# Binding a helix and a strand edge on prefoldin subunit 6

An exposed strand offers backbone hydrogen bonds, while a helix beside it presents hydrophobic side chains among charged ones. How can a binder cover both without paying too much to strip water from the polar groups? This is the problem that probable prefoldin subunit 6, from Neocopepoda, poses for a nanobody (VHH).

Target sequence: MNAVEKLQKEFQESAEKLQTIQKDYSKALADRQTLDSQLNENRQVKEELDRAPKDCKIYKLIGPALVTQDLTEAKANVEKRIDYISGELKRKDDYLKALDKKQNEASEKMVEVQQKLQKMRSA

Starting nanobody: QVQLQESGGGLVQPGGSLRLSCAASGTDYKMNVAGWYRQAPGKERELVASILGGVLIKYAESVEGRFTISRDNVKNTLYLQMNSLKPEDTAMYYCRDSSSGSWGQGTQVTVSS

Folding the sequences together gives this model.
Amino acid sequence: MNAVEKLQKEFQESAEKLQTIQKDYSKALADRQTLDSQLNENRQVKEELDRAPKDCKIYKLIGPALVTQDLTEAKANVEKRIDYISGELKRKDDYLKALDKKQNEASEKMVEVQQKLQKMRSA
Amino acid sequence: QVQLQESGGGLVQPGGSLRLSCAASGTDYKMNVAGWYRQAPGKERELVASILGGVLIKYAESVEGRFTISRDNVKNTLYLQMNSLKPEDTAMYYCRDSSSGSWGQGTQVTVSS
Repeated sequence: MNAVEKLQKEFQESAEKLQTIQKDYSKALADRQTLDSQLNENRQVKEELDRAPKDCKIYKLIGPALVTQDLTEAKANVEKRIDYISGELKRKDDYLKALDKKQNEASEKMVEVQQKLQKMRSA
Repeated sequence: QVQLQESGGGLVQPGGSLRLSCAASGTDYKMNVAGWYRQAPGKERELVASILGGVLIKYAESVEGRFTISRDNVKNTLYLQMNSLKPEDTAMYYCRDSSSGSWGQGTQVTVSS
């Protein structure tokens, strides 16, 4: 493989790597959006349960039936769900940061290879 | 800004039924945590019913078994089916979306002979 063919292969490999990173980034960002929406909803549920008057009846819909739900248990379950979603958001944010770093590295490598190819044409 | 519009109120005899609707506009989000409140003259606004996300529902004890709250996610509309209406149900009924904290303008329900 001559020097030009080697650089062209390196450029193609870096371009393919960048495409994979960009696809993974887009997926992770969409997943994060969903988690953030779920977190906001659960925080609103927690606030409404905290505001509930003592004479208010809480139900859980199970299939077609409404089943009485204990208020203290409902609050605890929402708190656990909030904690879980918050942890998942943290992990997604860390993952997105790692992908951003890899994207920058792949982009810099493509620029380097492109500049080497340009010099060989000028020479 | 979210705007909420209630409809379906009116004058009805005791034992009658009404169906209230609350349509949301000005946003593309869903009213996943939302409810109905009412205020009679000289009284404080009180909870009637609310939907709390997926499967949790709140009812005031005074309407339990008579009123049914529901939601149409496609139309982004909240409903209150009111059956076996009593004179003490007479009030201005308001829709509230918890996410935005927004209230509608209200729809009057009057139950009298």

All structures and binding changes here are computed predictions, not laboratory observations. Numbering runs sequentially along each chain rather than by an antibody scheme. Each mutant is built on, and compared with, the best design so far, called the incumbent.

## CDR2 and CDR3 against strand and helix

The first mutant is V55D/L56I, in CDR2. Both original residues rest against target K60, and binder V55 also makes a backbone hydrogen bond with target L61. The predicted binding outlook is positive, and this mutant becomes the incumbent. Binder D55 keeps the backbone bond, while I56 packs against target L49. Trading contact with a lysine for contact with a leucine may help, though neither replacement is tested alone.

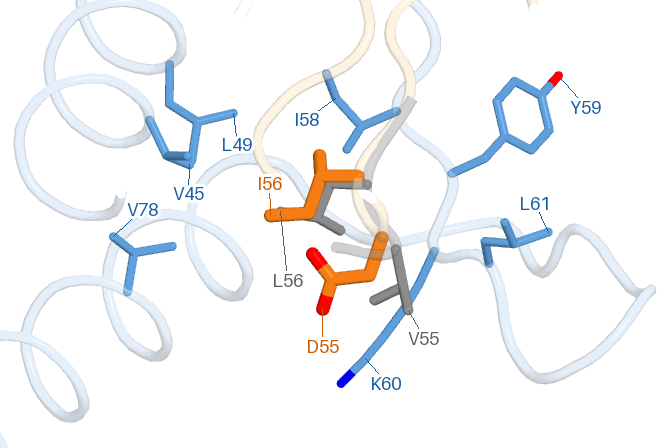
V55D/L56I near target L49, K60 and L61, with old side chains gray, new ones orange and target residues blue. The close-ups each come from a single predicted structure, whose polar contacts are dashed; the text counts only contacts that most of the models share.

In G53K/S99Q, the binder's glycine grazes target E41 and V45, and its serine hydrogen-bonds to target Q44. If the binder takes on this pair, its engagement will likely be impaired, so the incumbent stays. The lysine lies against both of the glycine's neighbors and forms a salt bridge with target E41, but the glutamine hardly reaches Q44. An exposed ion pair may not repay the lost hydrogen bond and the loss of glycine's backbone freedom.

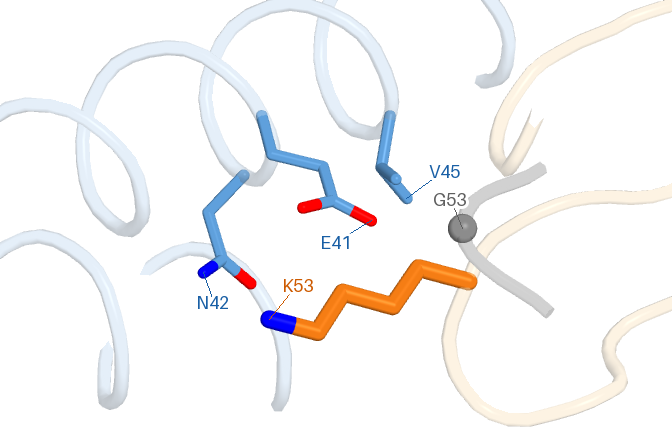
G53K beside target E41, N42 and V45.

I57L/S98A changes an isoleucine whose backbone pairs with target Y59 and a serine that hydrogen-bonds to target E48. When both are applied, binding is predicted to strengthen, and they are carried forward. Binder L57 keeps the pairing and adds contact with target L66, while A98 sits against target E48 without a hydrogen bond. The added hydrophobic contact is one plausible source of the gain.

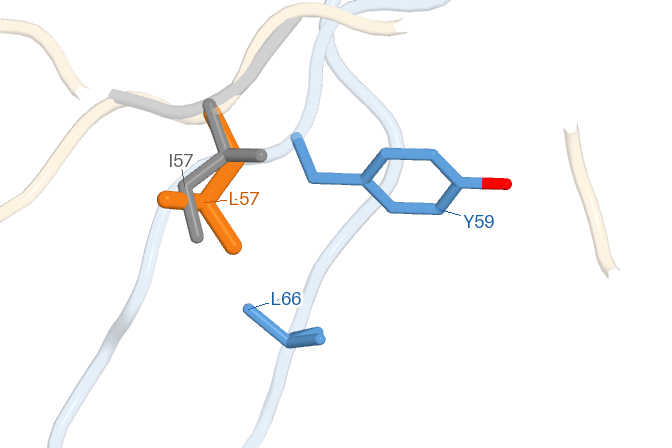
I57L with target Y59 and L66.

## The strand edge and its surroundings

Y59W/A98Q replaces that alanine, along with a tyrosine that bonds to the backbone of target K57 and leans on the target's own Y59. The pair leaves the modelled hold far looser than the incumbent's and is dropped. Binder W59 keeps both contacts and reaches target L66, whereas Q98 only skims target E48 and R51. Hydrogen bonds from binder N32 also rearrange, suggesting that the added bulk shifts the fit.

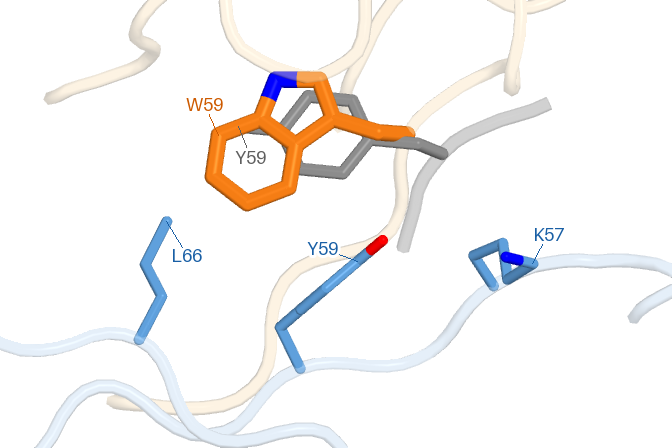
Y59W with target K57, Y59 and L66.

Y59Q/S99H alters the same strand-pairing tyrosine and binder S99, which now only brushes target Q44. In silico, affinity is on par with the incumbent, which stays. Binder Q59 keeps the backbone bond but loses the packing against target Y59. Meanwhile, binder H99 settles against target Q44, and binder L47 meets target P53 and C56, which may compensate.

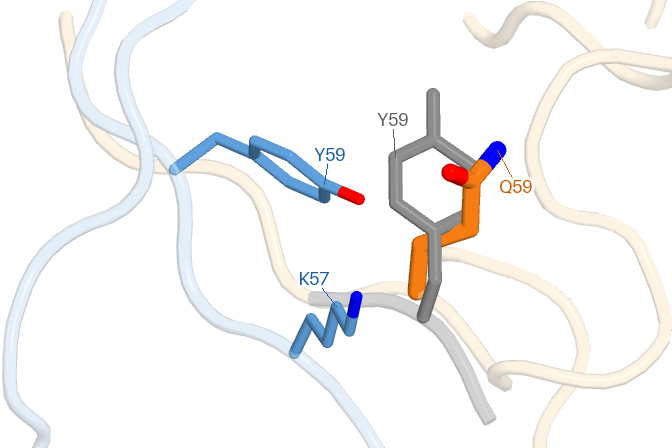
Y59Q beside target K57 and Y59.

L52T/L57G replaces two binder leucines. L52 covers target V45, E48 and L49 on the helix, and L57 meets target Y59 and L66 on the strands. As long as this pair is included, the binder is expected to fall far short of the incumbent, so it is discarded. The mutant cannot be placed reliably on the target, leaving its contacts unknown. It probably suffers from lost hydrophobic surface, and glycine may also loosen the pairing strand.

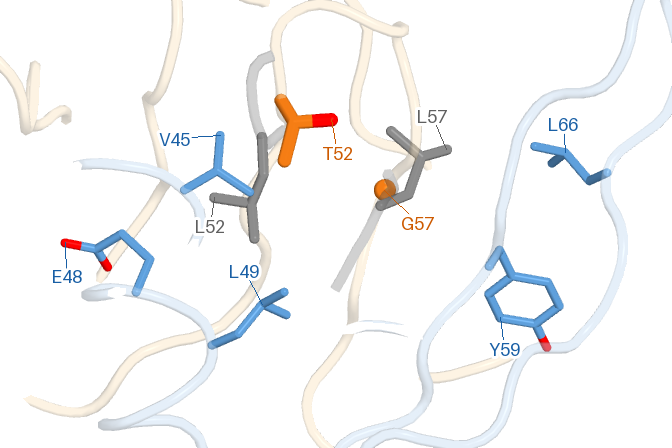
L52T/L57G laid onto the earlier design's pose, with target V45, E48, L49, Y59 and L66.

Y59N/R96K changes the tyrosine beside target K57 and Y59, plus a CDR3 arginine that forms a salt bridge with target E48 close to target R51. The computed binding outlook is strongly negative, and the incumbent stands. Binder N59 retains the tyrosine's partners, but K96 finds no lasting contact. Lysine keeps the charge yet apparently lacks arginine's reach, although that need not account for the whole decline.

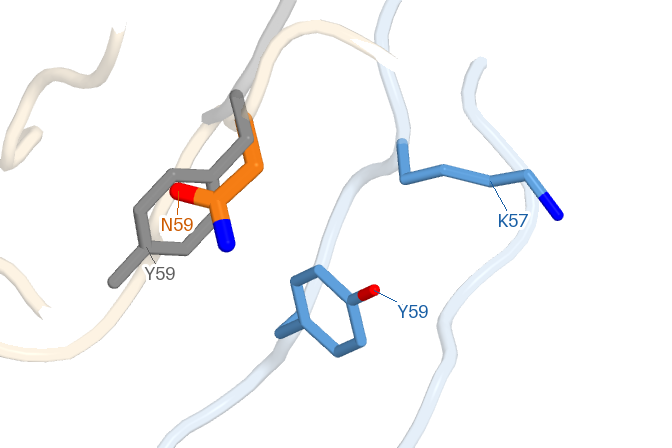
Y59N next to target K57 and Y59.

D55M/Y59L again replaces that tyrosine, together with binder D55, which in this incumbent pairs with the backbone of target L61 and forms a salt bridge with target R81. If the binder adopts both, its engagement is predicted to be severely impaired, so neither is kept. The backbone bonds survive, and binder L59 still touches target Y59, but the salt bridge disappears. Losing that charge pair is a reasonable suspect, though the leucine may share the blame.

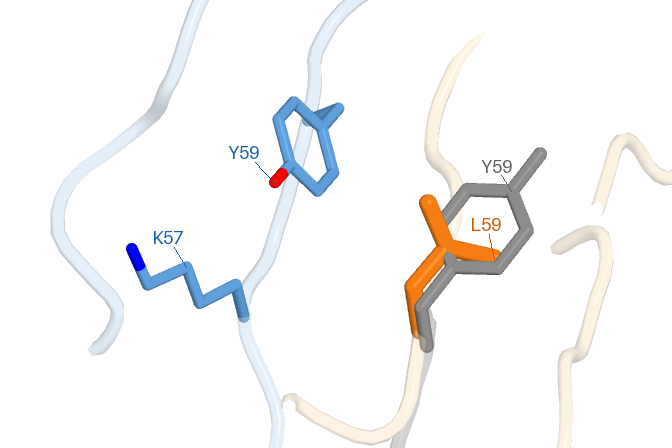
Y59L with target K57 and Y59.

In L57I/K58I, the binder's leucine contacts target Y59 and L66. Its lysine lies against target C56 and I58 and engages target E48 through a salt bridge and a hydrogen bond to the backbone. When this pair is applied, modelled binding strengthens, giving a new incumbent. Binder I57 retains the leucine's contacts, binder I58 keeps only target C56, and binder Y37 now hydrogen-bonds to target E48. Beta-branched residues favor strands, so the isoleucines may steady this segment while the glutamate finds another partner.

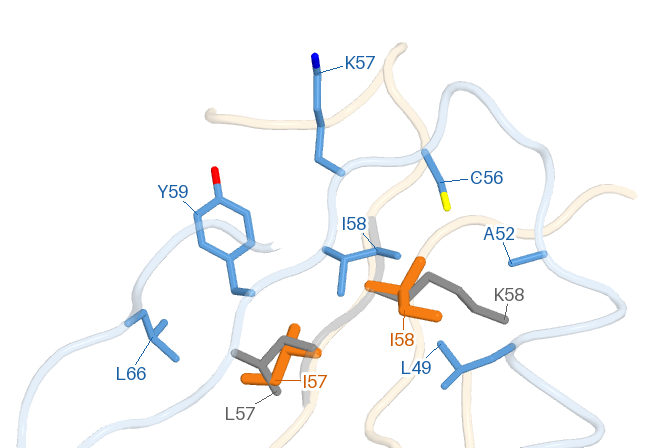
L57I/K58I among target C56, K57, I58, Y59 and L66.

## Loops around the helix face

A98S/S99R changes the CDR3 alanine resting on target E48 and the serine brushing target Q44. It leaves the predicted hold about as it was, and the incumbent remains. Binder S98 adds a hydrogen bond to target E48, while R99 packs against target Q44 and bonds to it through its own backbone. These bonds may do little more than replace bonds to water.

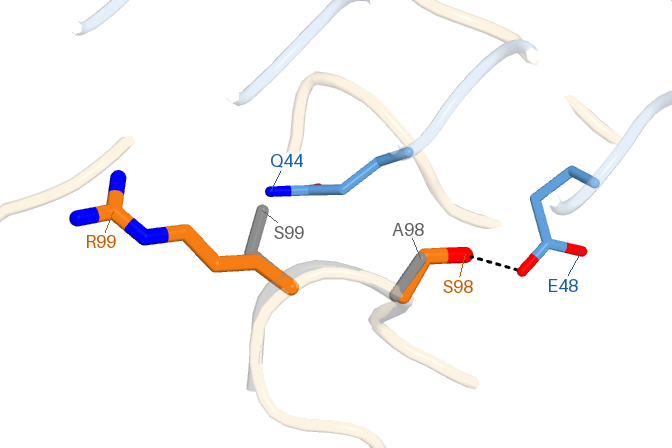
A98S/S99R beside target Q44 and E48.

G54D/Y59F replaces a glycine in light contact with target E41 and L61, and removes the hydroxyl from the tyrosine beside target K57 and Y59. In silico, affinity roughly matches the incumbent's, and the pair is not adopted. Binder F59 preserves the tyrosine's contacts, suggesting that the hydroxyl is dispensable. Binder D54 brings a like charge near target E41, perhaps offset by renewed packing of binder I56 against target L49.

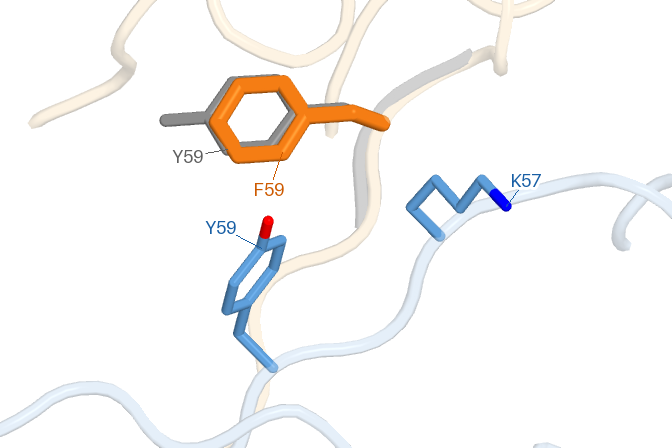
Y59F with target K57 and Y59.

A34V/S99A involves a CDR1 alanine with no stable target contact and the serine at the fringe of target Q44. With these included, the binder is expected to track the incumbent closely, and neither is carried forward. Binder V34 still has no steady partner, A99 only grazes target Q44, and binder V33 loses its contact with that glutamine. Both replaced positions seem peripheral.

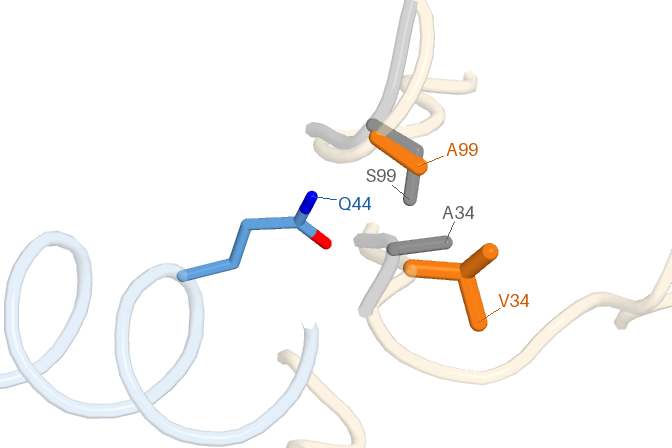
A34V/S99A shown with target Q44.

N32Y/L52V alters an asparagine hydrogen-bonded to target E41 and the leucine spanning target V45, E48 and L49. The predicted binding outlook is negative, so the incumbent stays. Binder Y32 touches target E41 without the hydrogen bond, and V52 no longer reaches target L49. Binder V33 and S50 gain helix contacts, but the salt bridge to target R81 and the packing against target L66 vanish. The binder may be settling toward the helix at the expense of its other contacts.

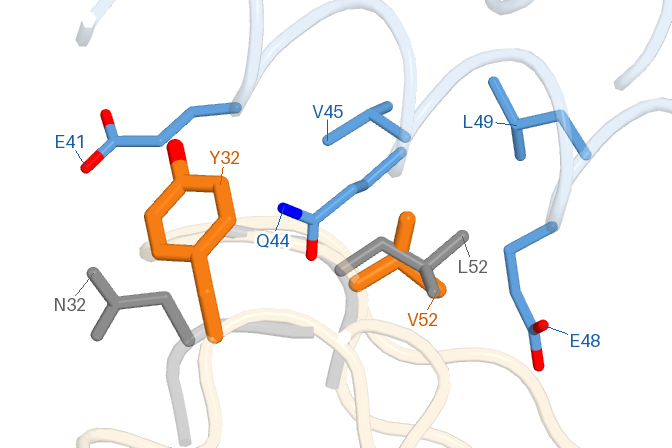
N32Y/L52V against target E41, Q44, V45, E48 and L49.

## The CDR2 strand and the partners of target E48

I57F/R96W puts aromatic rings in place of the isoleucine contacting target Y59 and L66 and the arginine paired with target E48. If the binder takes them on, its engagement will likely be preserved, which leaves the incumbent in place. Binder F57 keeps the strand contacts, and W96 lies against target E48. Packing, together with relief from repulsion by target R51, may balance the lost salt bridge.

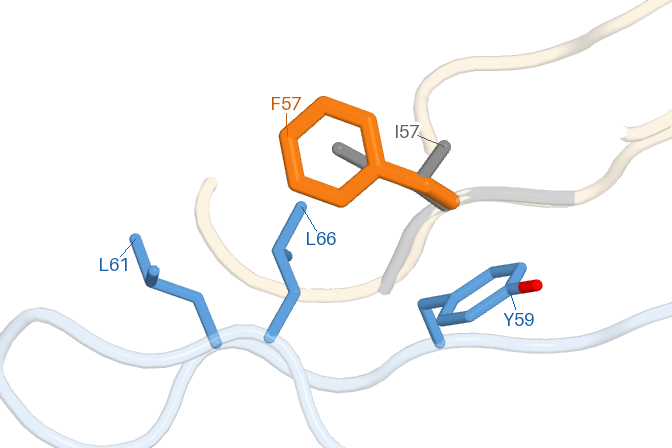
I57F near target Y59, L61 and L66.

L52I/I57G changes the leucine over target V45, E48 and L49 and the isoleucine beside target Y59 and L66. When it is applied, binding is expected to weaken sharply, and the mutant is set aside. No dependable bound arrangement emerges. Both mutants with this behavior contain binder G57, which points to a need for a side chain there, but both also alter binder L52.

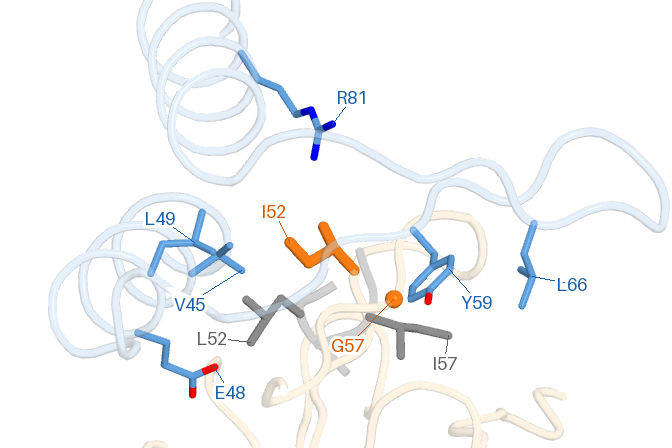
L52I/I57G with target V45, E48, L49, Y59 and L66.

In I56Y/A98N, the binder's isoleucine makes only glancing contacts, including with target L49, I58 and V78, and its alanine rests on target E48. The pair leaves the computed hold essentially unchanged and is not retained. Binder Y56 packs against target I58, K60, Q69, A74 and V78, while N98 hydrogen-bonds to target E48. The contacts do not explain why this broader footprint brings no gain.

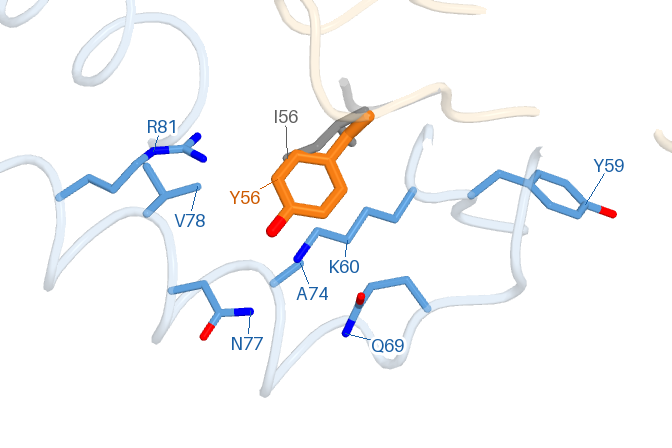
I56Y among target K60, Q69, A74 and V78.

I58V/R96H shortens the isoleucine touching target C56 and replaces the arginine bridging to target E48. In silico, affinity is level with the incumbent, which is kept. Binder V58 contacts target C56 and I58, while H96 scarcely reaches target E48 or R51. The arginine's salt bridge again appears dispensable, at least in this background.

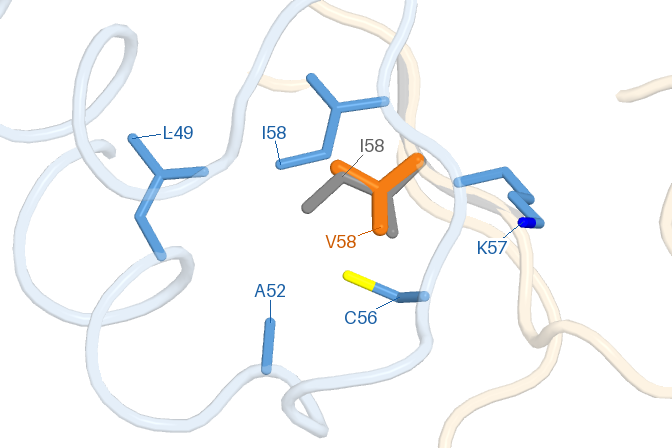
I58V beside target L49, A52, C56 and I58.

## The interface as a whole

The best design overall is the incumbent established by L57I/K58I. It differs from the start by V55D/L56I/K58I/S98A, since position 57 has returned to isoleucine. It is predicted to bind far better than the starting nanobody, with moderate confidence in the modelled interface.

Final nanobody: QVQLQESGGGLVQPGGSLRLSCAASGTDYKMNVAGWYRQAPGKERELVASILGGDIIIYAESVEGRFTISRDNVKNTLYLQMNSLKPEDTAMYYCRDASSGSWGQGTQVTVSS

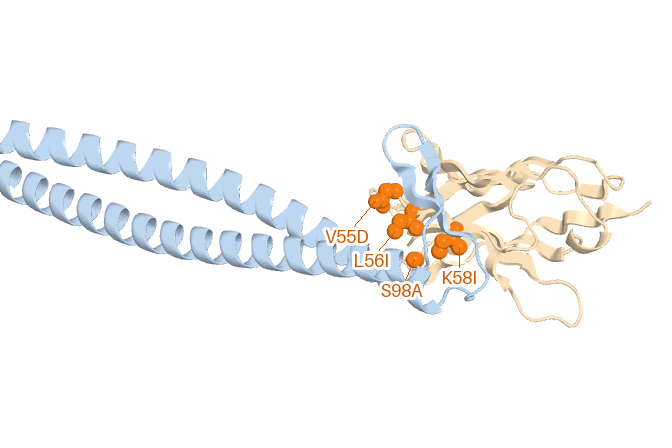
The final complex, with the target pale blue, the binder pale orange and side chains that differ from the start as orange spheres.

The predictions favor a CDR2 strand whose positions 55, 57 and 59 pair with the backbone of target L61, Y59 and K57. Along that strand, they favor aspartate at 55 within reach of target R81, a substantial hydrophobic residue at 57 against target L66, and isoleucine or valine at 58 against target C56. Binder position 56 accepts isoleucine or tyrosine. Position 59 accommodates tyrosine, phenylalanine or glutamine, whereas mutants carrying tryptophan, asparagine or leucine there fare much worse.

On the helix, the favored binder has L52 spanning target V45, E48 and L49, N32 bonded to target E41, and a compact residue at 98. Arginine at binder position 96 pairs with target E48, though tryptophan and histidine also appear tolerable.

Because every mutant carries two replacements, these preferences remain inferences. The predictions argue most strongly against glycine at 57 combined with a change to L52, and they give little reason to add polar contacts at the rim for their own sake. They favor an intact strand pairing, supported by hydrophobic side chains that reach both the target's helix and its strands.